# A nanobody against peptidyl-prolyl cis-trans isomerase C

Our target is peptidyl-prolyl cis-trans isomerase C, an enzyme that speeds rotation about the peptide bond preceding proline. The site we are looking at is a largely hydrophobic patch, bordered by loops that carry polar and charged groups.

Here is the target: MARASARHILVKTREEAEKLKQRLEKGEDFAVLAKKYSLCPSKKQGGDLGEFGPGQMVKAFDDVVFKKALLTIHGPVKTRFGFHLIQTLYRS

And here is our starting nanobody: QVQLVESGGGLVQAGDSLRLSCAASGRTFRISAVAWFRQAPGKEREFVAAITWILELAYYADSVRGRFTISKDNAKNTVNLRMNSLKSEDTAIYYCAADVRRLSDDIGSESDYDYWGQGTQVTVSS

At the outset, the binder's CDR2 lays I54, L55 and L57 against that patch. CDR1 makes backbone hydrogen bonds to target Q56, while CDR3 meets target G55, M57, V58, D62 and R80.

Every structure and outcome here is computed, not measured. We compare each mutant with the reference, meaning the best design so far.

## S to A at position 32

We begin in CDR1 with S to A at position 32, and predicted binding is stronger. The serine rests against target Q56, whereas alanine only grazes target G55 and Q56. No added contact explains the gain, though a hydroxyl may be costly to bury here. This mutant becomes the reference.

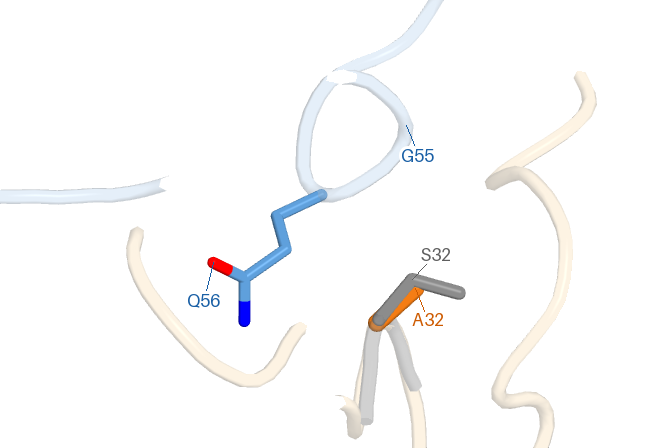
S to A at position 32, with the old side chain gray, the new one orange, and target G55 and Q56 blue. Throughout, dashed lines are the polar contacts of just the one model drawn; the text goes by what most predictions agree on, which may be fewer bonds.

## L to I at position 57

With L to I at position 57, in CDR2, predicted affinity falls sharply. Leucine touches target L10, C40 and F81, but isoleucine keeps only F81, and contacts shift elsewhere, with binder L103 losing target Q56 and M57. These side chains are isomers, so shape is the likely cause: isoleucine branches closer to the backbone. We keep leucine.

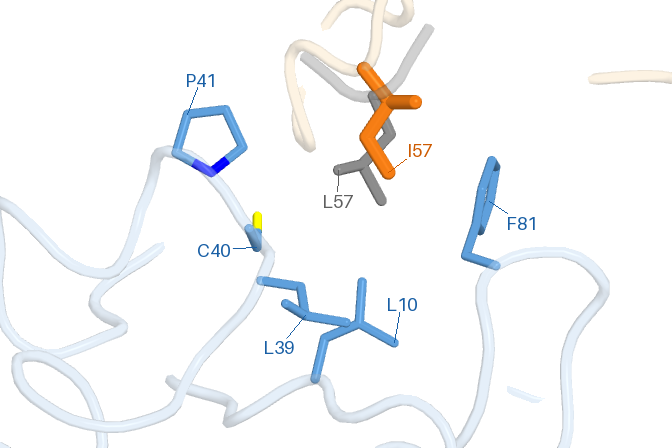
L to I at position 57, beside target L10, L39, C40, P41 and F81.

## F to S at position 29 and L to M at position 55

Now we pair F to S at position 29 with L to M at position 55, and the modelled interaction gets stronger. Position 29 keeps its backbone hydrogen bond to target Q56. Methionine retains leucine's contacts with target H8, C40, L49 and M57, and its longer, flexible chain also reaches F61 and H84. Binder I54 picks up target L49 too. We cannot divide the credit from this mutant, and both mutations enter the reference.

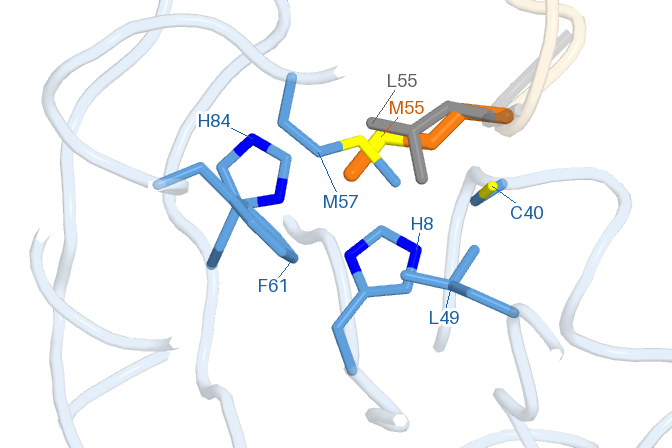
L to M at position 55, among target H8, C40, L49, M57, F61 and H84.

## L to F at position 57

L to F at position 57 scores far below the reference. The ring still meets target L10, C40 and F81, but binder T52 loses target F81, and binder I54 loses target Q56. The extra bulk plausibly fits only by displacing the rest of CDR2, so leucine stays.

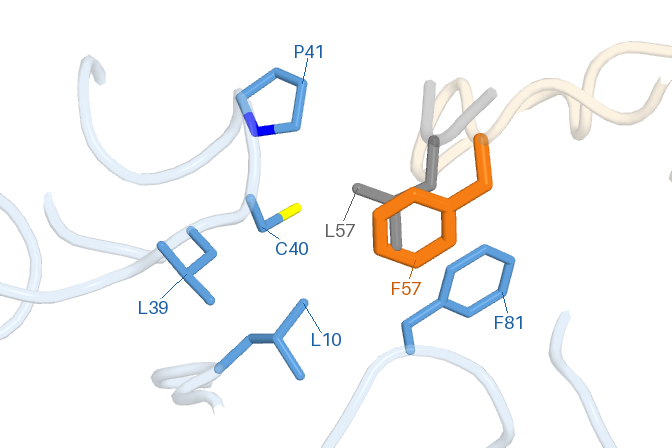
L to F at position 57, with target L10, L39, C40, P41 and F81.

## D to T at position 106

Turning to CDR3, D to T at position 106 leaves predicted binding about the same. Either residue only brushes target R80, which suggests that the aspartate's charge earns little from that arginine. The reference stands.

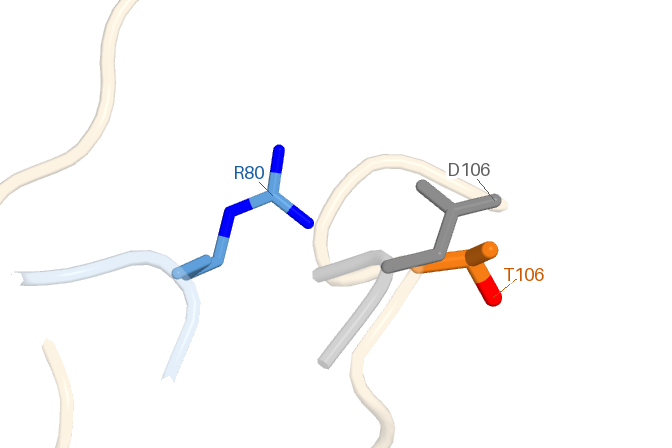
D to T at position 106, near target R80.

## I to L at position 54

I to L at position 54 is predicted to weaken binding. Isoleucine lies against target L49, F52, Q56 and M57, and leucine lets go of L49. Branching near the backbone seems to suit this spot, the opposite of what we saw at binder position 57. We retain isoleucine.

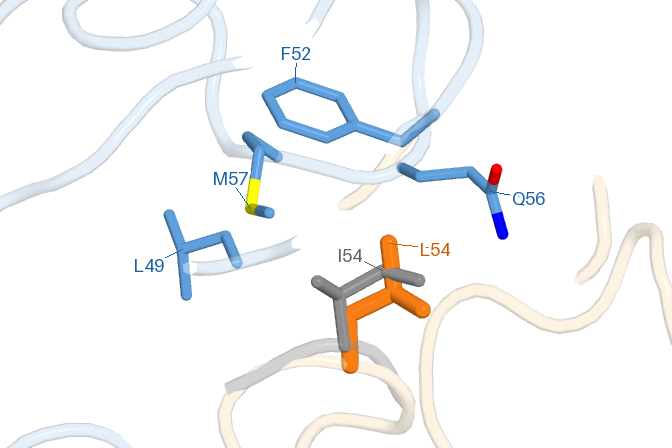
I to L at position 54, alongside target L49, F52, Q56 and M57.

## A to Y at position 32

After A to Y at position 32, predicted binding is much weaker. Where alanine hardly meets the target, tyrosine presses on its M57 and V58, and binder R102 gains contacts as well. But the backbone hydrogen bonds from binder I31 to target Q56 and from binder L103 to target G55 disappear, and binder I54 loses target F52. The large ring probably pushes the loops out of place, at a cost the new contacts cannot repay. Alanine remains.

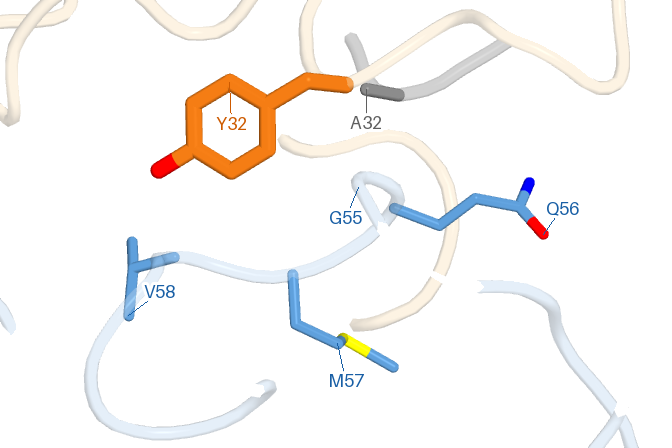
A to Y at position 32, with target G55, Q56, M57 and V58.

## Y to V at position 59

Next is Y to V at position 59, and predicted affinity rises. Tyrosine leans on target R80 and forms a hydrogen bond with it. Valine gives up that bond, stays against R80 and adds target F81. Nonpolar contact may be worth more here than a hydrogen bond for which water can compete. We carry valine forward.

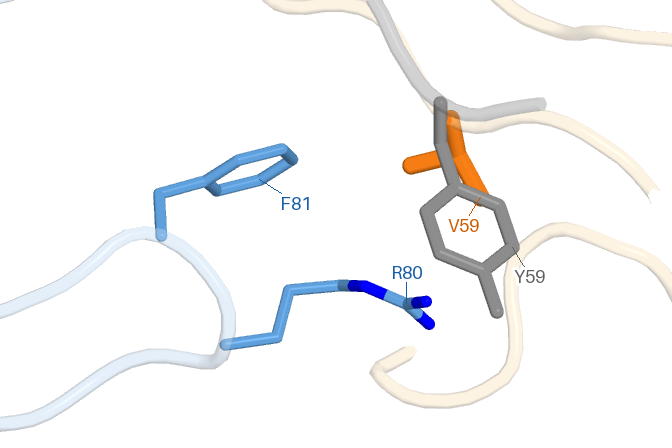
Y to V at position 59, next to target R80 and F81.

## R to N at position 30 and L to K at position 57

When R to N at position 30 comes with L to K at position 57, the modelled interaction gets far weaker. Position 30 is marginal before and after, skimming target Q56. Lysine keeps target L10 and F81 and forms a hydrogen bond to the target backbone at L39, but loses C40. A charge in hydrophobic surroundings is the likelier culprit, although this pair cannot establish that. Neither mutation is kept.

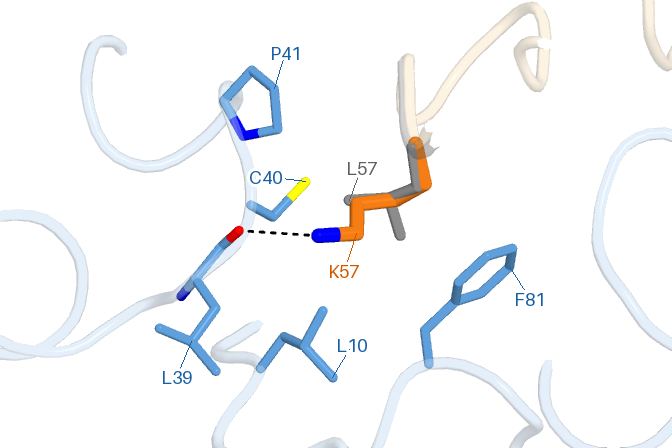
L to K at position 57, among target L10, L39, C40, P41 and F81.

## I to P at position 54

The mutant with I to P at position 54 scores below the reference. Proline holds on to target Q56 and M57 but loses L49 and F52, while binder A32 settles against Q56. The compact ring probably lacks the reach to cover this surface, and it may also constrain the loop. Isoleucine stays.

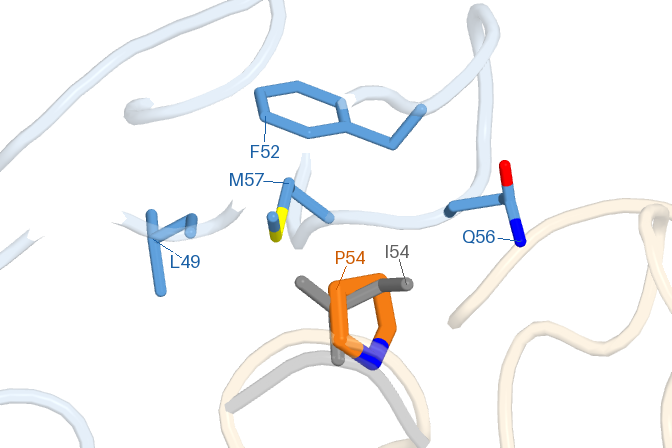
I to P at position 54, beside target L49, F52, Q56 and M57.

## L to F at position 103

For L to F at position 103, predicted affinity falls. Leucine nestles against target Q56, M57 and V58, with a hydrogen bond between its backbone and that of target G55. Phenylalanine loses the bond and makes only glancing contacts, and binder R102 loses its salt bridge to target D62. Despite some new contacts elsewhere, the ring appears to unseat this stretch of CDR3. We keep leucine.

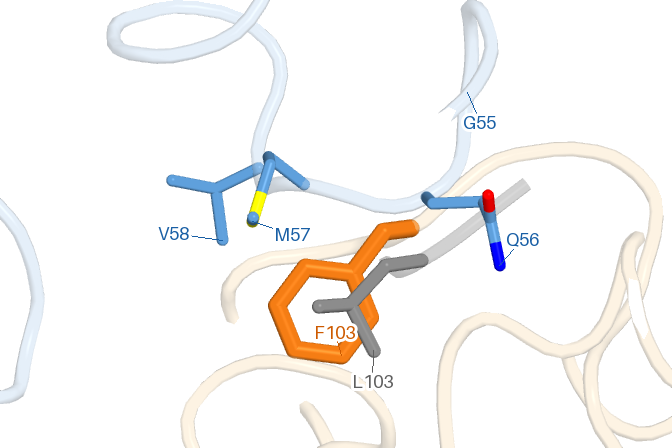
L to F at position 103, with target G55, Q56, M57 and V58.

## M to L at position 55

M to L at position 55 restores the starting residue, and it scores about level with the reference. Contacts with target F61 and H84 vanish, while those with H8, C40, L49 and M57 persist. So methionine's extra reach seems to add little. The earlier paired gain may owe more to binder S29, though that mutation is never tested alone. The reference keeps methionine.

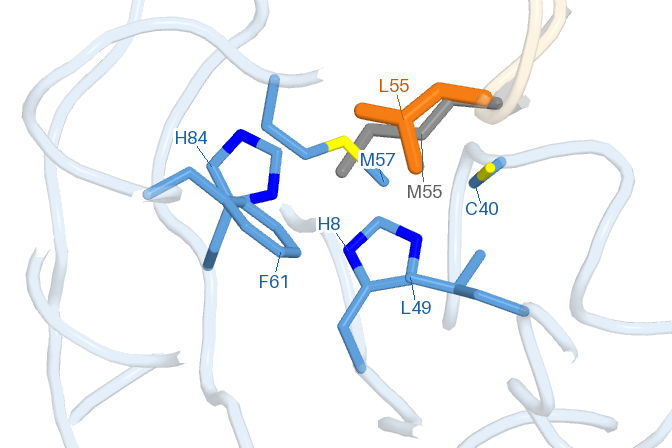
M to L at position 55, amid target H8, C40, L49, M57, F61 and H84.

## R to H at position 102 and S to N at position 104

Together, R to H at position 102 and S to N at position 104 leave predicted affinity essentially unchanged. Arginine sits against target G55 and forms a salt bridge with target D62, whereas histidine merely grazes G55. Position 104 skims target V58 either way. The salt bridge looks dispensable, at least in this pairing. Neither mutation is adopted.

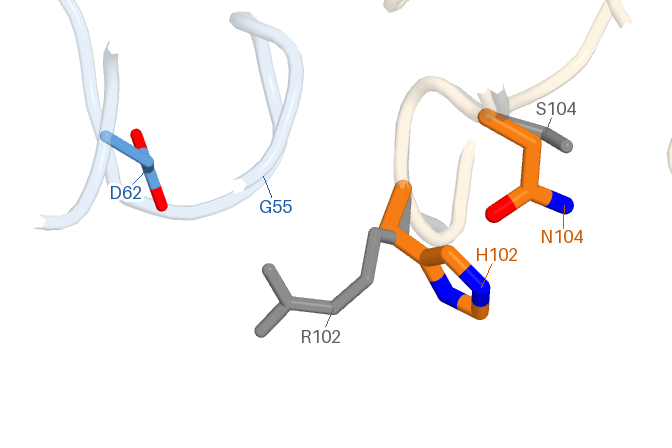
R to H at position 102 and S to N at position 104, with target G55 and D62.

## S to R at position 29

With S to R at position 29, the modelled interaction holds about steady. The backbone hydrogen bond to target Q56 survives. Arginine adds a salt bridge to target E51 but also approaches the positive charge of target R3, so attraction and repulsion may cancel. We stay with serine.

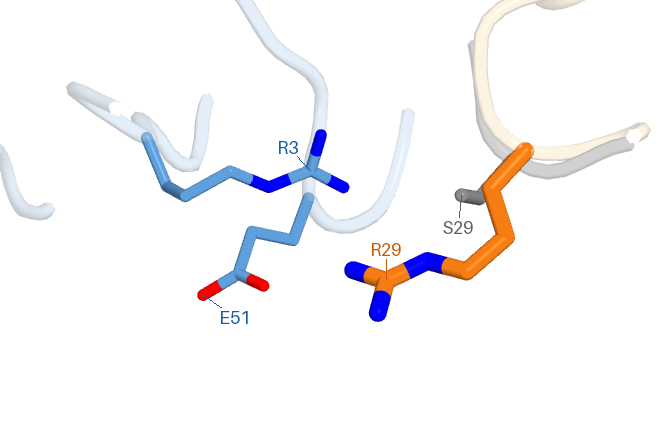
S to R at position 29, near target R3 and E51.

## I to P at position 107

I to P at position 107 makes no clear difference to predicted binding. Both residues have only faint contact with target R80, so there is presumably little to lose, even with proline's restricted backbone. The reference is unchanged.

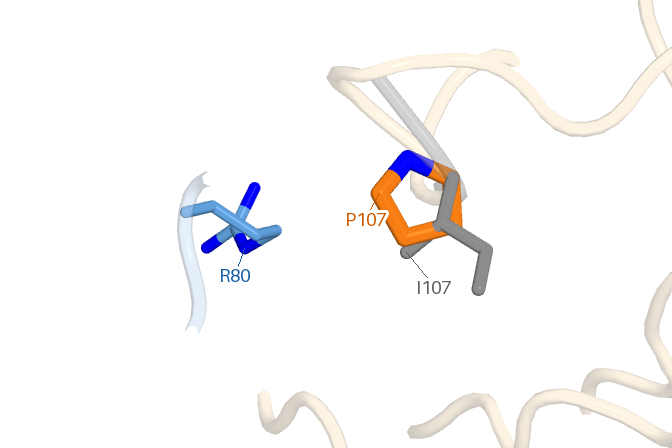
I to P at position 107, beside target R80.

## S to K at position 104

S to K at position 104 scores about the same as the reference. Lysine, like serine, scarcely reaches target V58, and its charge probably stays out in solvent. Serine is retained.

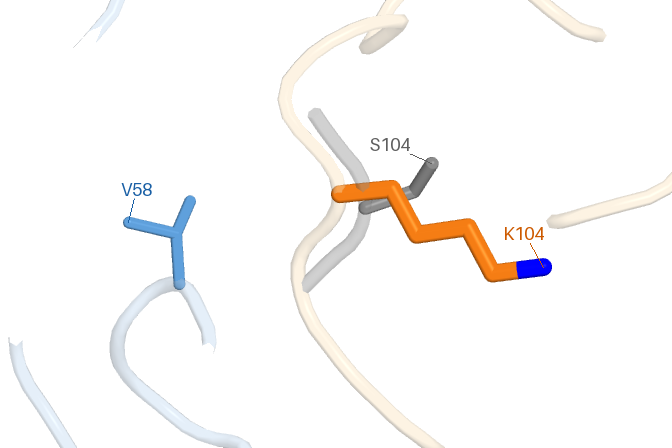
S to K at position 104, near target V58.

## What the predictions favor

Our best design combines F to S at position 29, S to A at position 32, L to M at position 55 and Y to V at position 59. Its predicted binding is far stronger than the starting nanobody's, and its interface is modelled with confidence.

Here is its sequence: QVQLVESGGGLVQAGDSLRLSCAASGRTSRIAAVAWFRQAPGKEREFVAAITWIMELAVYADSVRGRFTISKDNAKNTVNLRMNSLKSEDTAIYYCAADVRRLSDDIGSESDYDYWGQGTQVTVSS

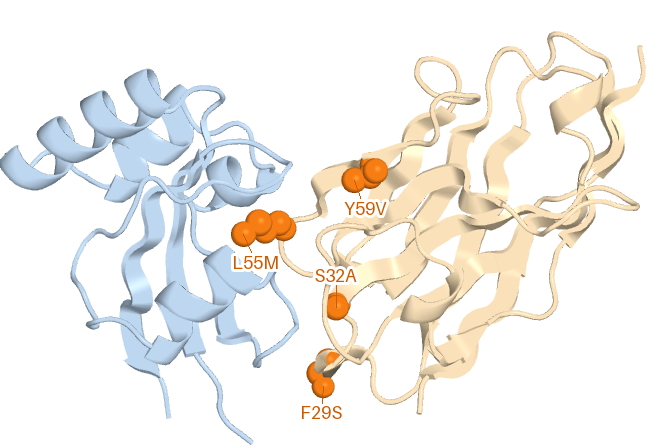
The whole final complex, with the target pale blue, the binder pale orange, and side chains that differ from the start as orange spheres.

So what does this target want? The predictions favor a closely fitted hydrophobic CDR2. That means isoleucine at binder position 54, reaching target L49 and F52, and leucine at binder position 57, against target L10, C40 and F81. Methionine or leucine serves at binder position 55, and valine is preferred to tyrosine at 59.

Around that core, they favor keeping the backbone hydrogen bonds from CDR1 to target Q56 and from CDR3 to target G55, with a small alanine at binder position 32 and leucine at 103. Binder position 29 accepts serine or arginine, and positions 102, 104, 106 and 107 tolerate the mutations tried, with no clear reward for salt bridges.

In the binder, the predictions argue against aromatic rings at 32, 57 and 103, leucine or proline at 54, and isoleucine or, probably, a charge at 57. On this surface, they favor side chains that fit without disturbing their neighbors.